Designing a minibinder against a Vibrio DUF1851 domain-containing protein

Target sequence: MLLLTPDAGDICKGLATWNWLDFSEKTFLVANLFGDMFFESNEGIYFFDMLEGTLTVIATDKIELQSILNTKQGQEQLLMVSLVIGARDKELMLSENECYDFIIPPCLGGELSVGNLQVLPFRSKLEATGAIYSQINDLPIGTEITSVELART

Starting binder: MIKEAELKKITRVDKDGKEYTATISLRYEDGKLSLVLSFTNGPVPDEVLKKFLEAASPIKREFFKINEELGEEDFEKVLEELKKFVKENQ

Co-folded model of the target and the binder:
């Protein structure tokens, strides 16, 4: 299975950290194994991408979304299938309410590789990643970082 | 109320052998707990940052494990558990 259905409470609490993105008027559909999320709206299907820290329209409706996810390119781009296969080959398995996460976040230069994967509870990943993006979003070019918030509750 | 306590000090070197030091601290502010990685002598090169993030990862995982088990944001209780974890994994 390449999809998760996290609890609505965990989604709500985790997304509170991502307060610069507009999740209003959007209905949660499903998540990938990394906790990235698909939402239905009047504007189409939004994809919340934690690698890029973005919320963008990727399909006009659920029918088009299904068509995209039936392709190898869609599965790789939106579900990161190669990383999932690699994680399973190394017996890095998900338990209930868990998702994959990057030990060194990609936004901080971490590689998109199996060696950089770990497992976290879904809500924990959402909150920690949001904390990192909230810290870096407004930094001027050339700003030197003297601290990093690793996690928040 | 603001509370903060150091959990661990770590040292890593860049490719030229220059040393950099960072601290991992537990912070409580505005009813929330956080883990903060602070660089003692200012910013560090990207290669050293990656080493610090790797070194901090076990404490990050333990922080979330403790939070899941306790269910409350109690600075003194979480600090005690994290200090125990750090001591046992030296």
């Amino acid at each position: 299975m390449l999809l998760l259905t996290p609890d609505a409470g965990d989604i709500c609490k985790g997304l509170a950290t991502w307060n610069w993105l507009d999740f209003s008027e959007k209905t949660f559909l499903v998540a990938n194994l990394f906790g990235d999320m698909f939402f239905e709206s009047n504007e189409g299907i939004y994809f919340f991408d934690m690698l890029e820290g973005t919320l963008t329209v990727i399909a006009t409706d659920k029918i088009e979304l299904q068509s995209i996810l039936n392709t190898k390119q869609g599965q790789e781009q939106l579900l990161m299938v190669s990383l999932v296969i690699g994680a399973r080959d190394k017996e890095l398995m998900l338990s209930e309410n868990e998702c994959y996460d990057f030990i060194i976040p990609p936004c901080l230069g971490g590689e998109l590789s199996v060696g950089n994967l770990q497992v976290l509870p879904f809500r924990s990943k959402l909150e920690a990643t949001g904390a990192i993006y909230s810290q870096i979003n407004d930094l001027p070019i050339g700003t030197e970082i003297t601290s990093v918030e690793l996690a928040r509750t | 109320m603001i509370k903060e306590a150091e959990l661990k000090k770590i040292t890593r070197v860049d490719k030229d052998g220059k040393e950099y030091t960072a601290t991992i601290s537990l912070r409580y502010e505005d009813g929330k707990l956080s883990l903060v990685l602070s660089f003692t002598n200012g910013p560090v090169p990207d290669e050293v940052l990656k080493k610090f993030l790797e070194a901090a990862s076990p404490i990050k995982r333990e922080f979330f494990k403790i939070n899941e088990e306790l269910g409350e944001e109690d600075f003194e209780k979480v600090l005690e558990e994290l200090k125990k974890f750090v001591k046992e994994n030296q």

All structures, and every gain, loss or tie in binding described here, were computed rather than measured.

1. Next to the starting design, the K60L variant was predicted to bind far better. Lys60, on the binder's first helix, had only grazed the target, whereas leucine packed against its Ala131, Ile132 and Leu150. This greasy patch probably suited a hydrocarbon better than a charge. Farther along the helix, Leu49 and Leu53 picked up target contacts, while Lys50 traded the target's Ile104 and Gly109 for Leu108. K60L was carried forward as the baseline.

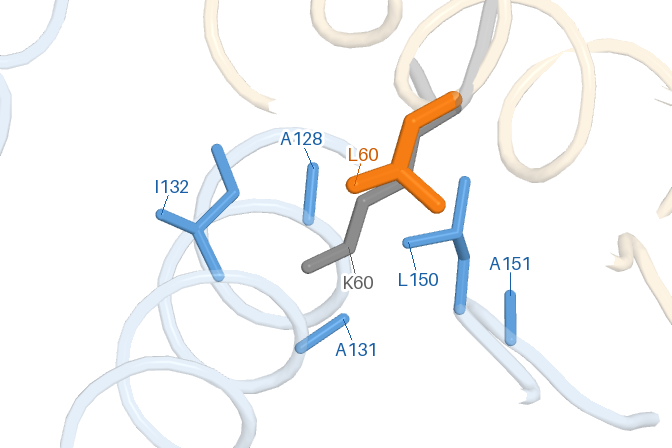
K60L by target Ala131, Ile132 and Leu150, the old binder laid onto the new pose, with the old side chain gray, the new one orange and target residues blue. Only one of the repeated predictions is pictured each time, with dashes for its possible hydrogen bonds; the text goes by what most predictions agree on, which may be fewer bonds.

2. The predicted outcome of E54L was no real change in binding. Glutamate and leucine both rested against the target's Ile104 from this helix position, so a more hydrophobic side chain apparently added little. The edit was not kept.

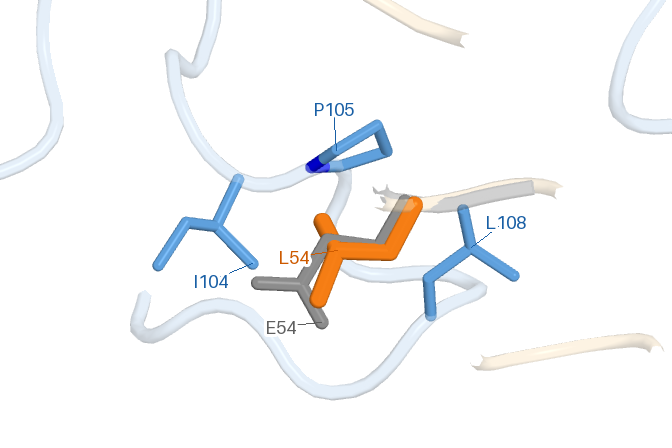
E54L with target Ile104, Pro105 and Leu108.

3. F39W: predicted binding deteriorated sharply versus the baseline. Phe39, in the binder's third strand, had lain along the target from Ile145 to Val148 and made a backbone hydrogen bond with Thr146. The variant could not be placed reliably, so I can only infer that the larger indole did not fit.

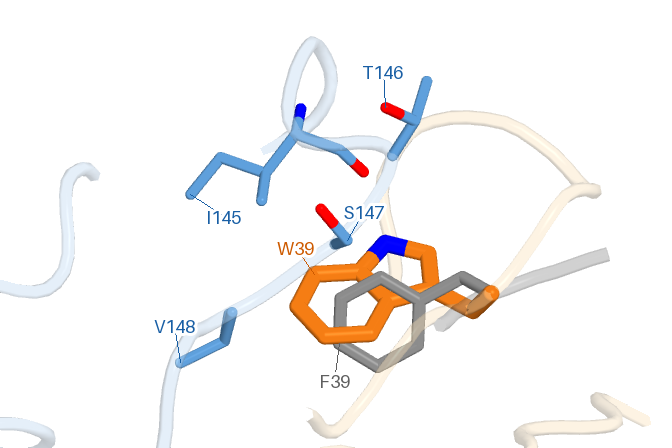
F39W laid onto the earlier design's pose, beside target Ile145 to Val148.

4. Next to the baseline, the R61Q variant was expected to bind far worse. The binder's helical Arg61 had formed a salt bridge with the target's Asp101, hydrogen-bonded to the Ile103 backbone and leaned on Leu120. Glutamine yielded no trustworthy complex; being shorter and neutral, it presumably could not replace that charged anchor.

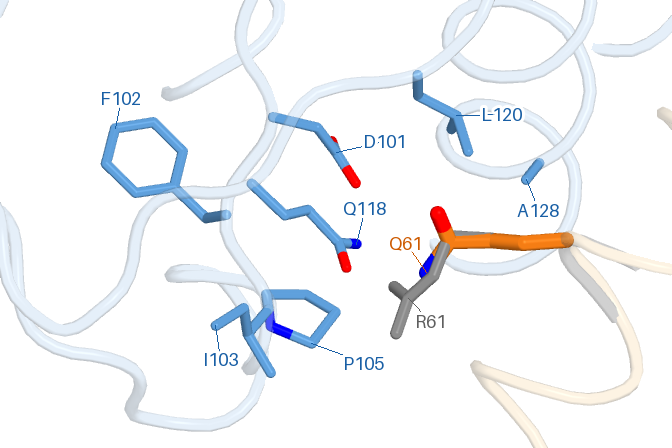
R61Q laid onto the earlier design's pose, near target Asp101, Ile103 and Leu120.

5. The computed outcome of K50D was a loss of binding. Both residues touched the target's Leu108 from the helix, and the small contact shifts elsewhere did not clearly explain the drop. A short carboxylate may be a poorer neighbor for leucine than lysine's long aliphatic stem, and aspartate is also a weaker helix former.

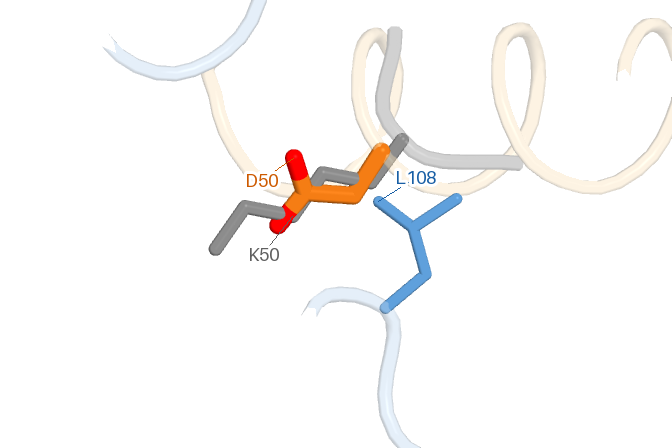
K50D beside target Leu108.

6. L53F: modelled binding fell steeply versus the baseline. The binder's Leu53 had packed against the target's Leu108 and Gln135. Phenylalanine kept Leu108 but exchanged Gln135 for Pro105 and Leu150. The ring found hydrophobic partners, then, but its shape probably fitted this part of the helix interface less well.

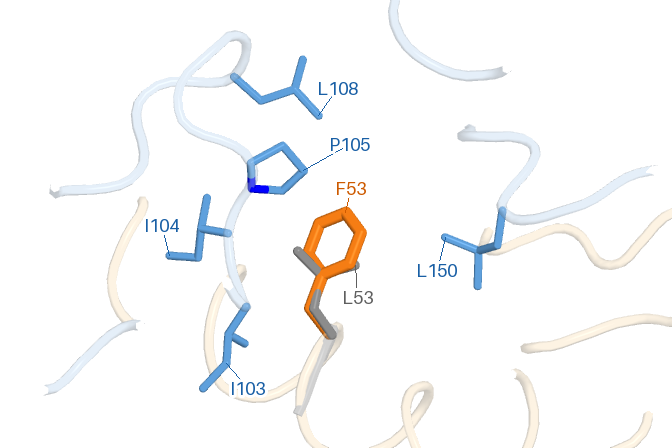
L53F near target Pro105, Leu108 and Leu150, with the old binder laid onto the new pose.

7. Against the baseline, the S34P variant was predicted to bind worse. Like serine, proline touched the target's Glu149 and Arg152 from the third strand, but the binder's Leu33 and Glu73 lost hydrogen bonds to the target's Thr153. A new salt bridge from binder Glu29 to Arg152 did not compensate. Proline's constrained backbone likely distorted the end of the strand pairing.

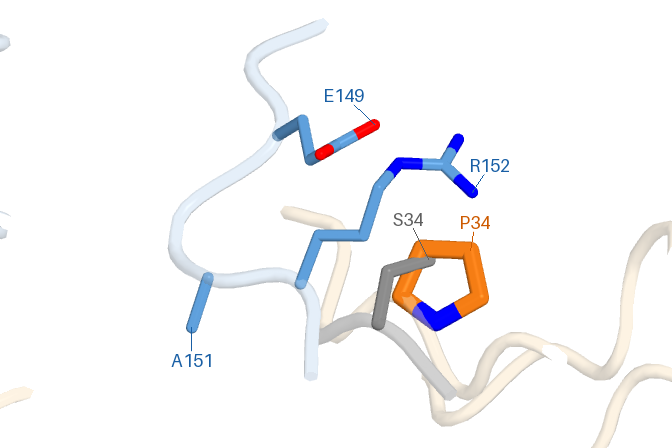
S34P with target Glu149, Ala151 and Arg152.

8. The expected outcome of L53I was a loss of binding. Where the binder's leucine had packed against the target's Leu108 and Gln135, isoleucine only brushed them, along with Ile132 and Leu150. Branching nearer the backbone presumably put its bulk in the wrong place. Together with round 6, this suggested that shape mattered here beyond hydrophobicity.

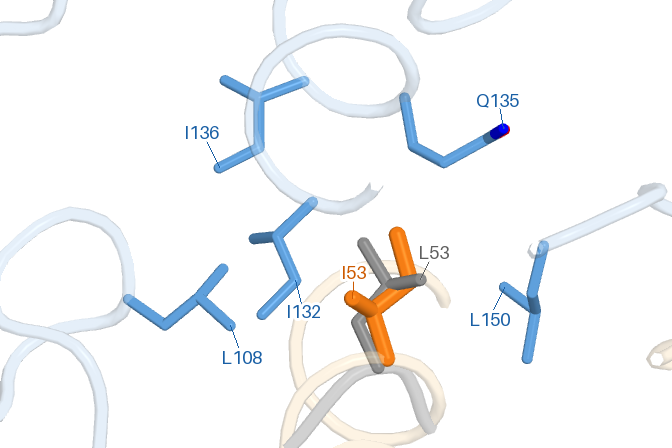
L53I among target Leu108, Ile132, Gln135 and Leu150.

9. L37A: predicted binding held steady versus the baseline. Alanine preserved this strand position's backbone hydrogen bond with the target's Val148 and still touched Leu150, although the binder's Leu35 lost its packing there. The main chain seemed to matter more than side-chain size. The baseline kept its leucine.

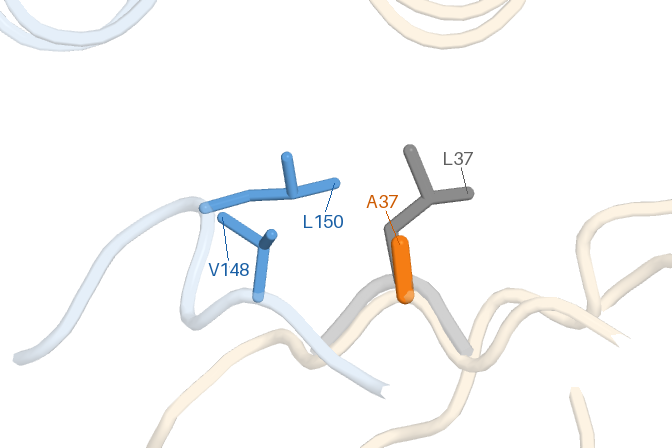
L37A with target Val148 and Leu150.

10. Next to the baseline, the F64P variant was computed to bind far worse. The binder's Phe64 had spread across Ser124, Glu127, Ala128 and Ala131 on a target helix, and also reached Ala151. No dependable pose emerged with proline. It removed a broad aromatic surface and probably disrupted the binder's helix, and this round could not separate the two effects.

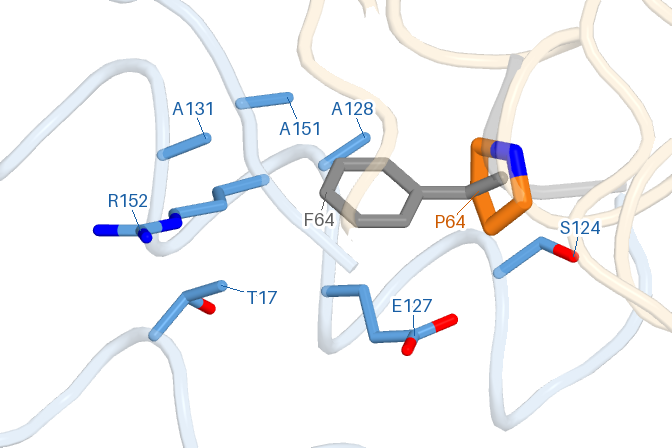
F64P laid onto the earlier design's pose, near target Ser124, Glu127, Ala128, Ala131 and Ala151.

11. The predicted outcome of K65A was a large loss of binding. Lys65 had reached from the binder's helix to the target's Pro121, while alanine merely skimmed Ser124. The binder's Glu68 and Glu73 also lost their hydrogen bonds to target Ser124 and Thr153, respectively. Lysine's reach may have helped seat this end of the helix.

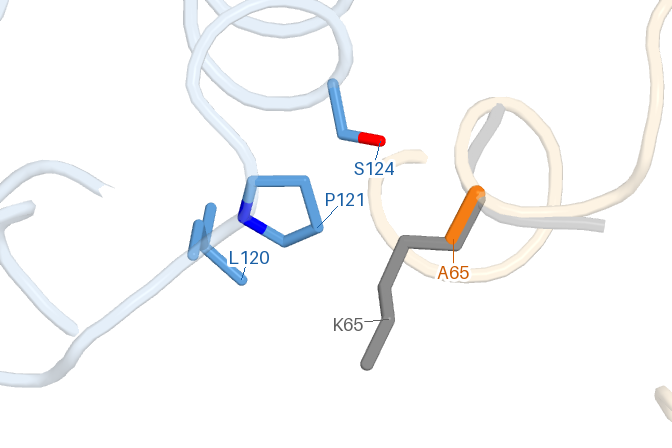
K65A with target Leu120, Pro121 and Ser124.

12. R61K: predicted binding improved over the baseline. Lysine retained the salt bridge to the target's Asp101, the hydrogen bond to the Ile103 backbone and the packing on Leu120, and added a hydrogen bond to the Phe102 backbone. Read alongside round 4, this suggested that the site wanted a positive charge, with a compact ammonium group fitting better than guanidinium. K60L+R61K became the baseline.

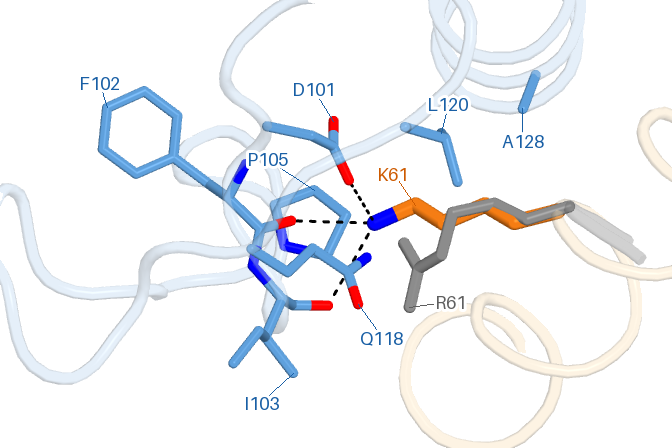
R61K with target Asp101, Phe102, Ile103 and Leu120.

13. Compared with that baseline, the K65Q variant was expected to bind far worse. The binder's Lys65 had by now been lying against both Leu120 and Pro121 of the target, and glutamine held no lasting contact. Binder Glu54 also came off the target's Leu108. As with alanine, the missing feature was probably lysine's long stem, or possibly its charge.

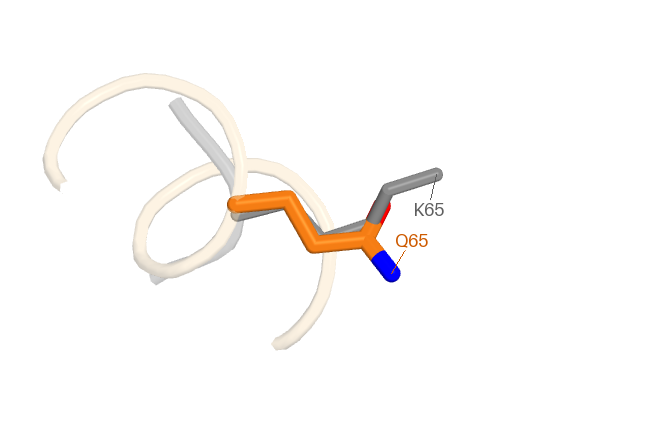
K65Q, with the old binder laid onto the new pose and no target residue close enough to be drawn.

14. The modelled outcome of D46T was no real change in binding. Asp46, early in the binder's helix, had only just reached the target's Leu139 and Ile141, and threonine was similarly marginal against Leu139. The position seemed too peripheral for this swap to matter, and the edit was dropped.

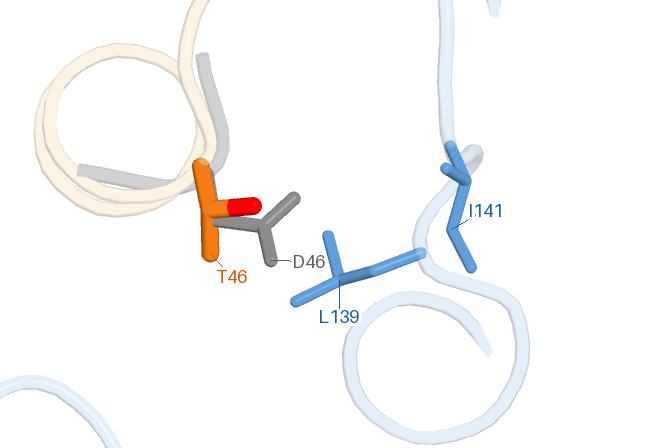
D46T near target Leu139 and Ile141.

15. E68K: computed binding deteriorated sharply versus the baseline. The binder's helical Glu68 had sat near the target's like-charged Asp10, but it had also packed against Arg123 and hydrogen-bonded to Ser124. Lysine made no persistent contact, and the binder lost Glu54's packing on target Leu108 and Glu73's hydrogen bond to Thr153. Any relief near Asp10 was probably outweighed by losing the Ser124 bond and bringing a positive charge toward Arg123.

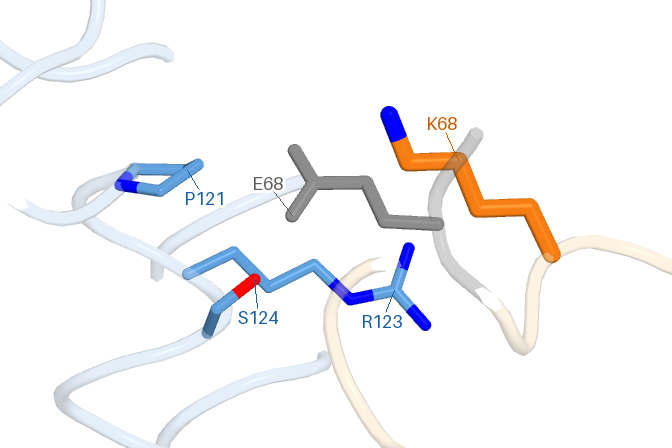
E68K with target Pro121, Arg123 and Ser124.

The best design overall was K60L+R61K, which had a confidently modelled interface and was predicted to bind far better than the start.

Final binder: MIKEAELKKITRVDKDGKEYTATISLRYEDGKLSLVLSFTNGPVPDEVLKKFLEAASPILKEFFKINEELGEEDFEKVLEELKKFVKENQ

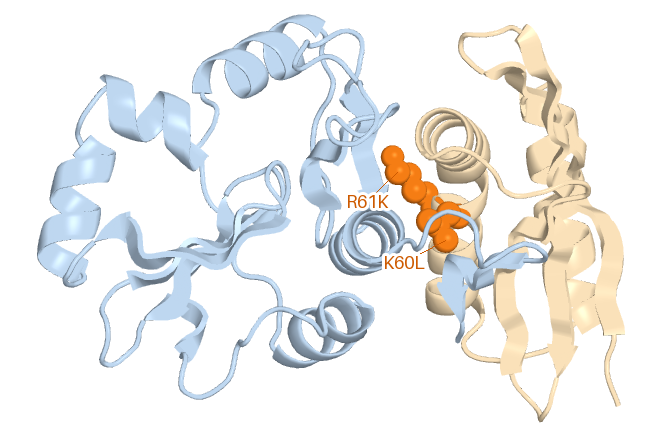
The whole final complex, with the target pale blue, the binder pale orange and the side chains that differ from the start as orange spheres.

The predictions favored a binder that paired a strand with the target's Thr146 to Thr153 stretch and laid a helix alongside. On that strand, binder positions 33, 35, 37 and 39 supplied backbone hydrogen bonds. Alanine sufficed at 37, whereas 39 preferred phenylalanine to tryptophan.

On the binder's helix, they favored leucine at 60 for the target's Ala131, Ile132 and Leu150, leucine at 53 for Leu108 and Gln135, and phenylalanine at 64 over Ala128 and its neighbors. Position 61 needed a positive charge for the target's Asp101, preferably lysine. Lysines at 50 and 65 lay against hydrophobic target residues, and glutamate at 68 suited Arg123 and Ser124. Positions 46 and 54 tolerated the one substitution each received.

The changes to avoid, on these predictions, were proline at 34 or 64, a ring or beta branch at 53, shorter replacements for the lysines at 50 and 65, a neutral residue at 61, and charge reversal at 68.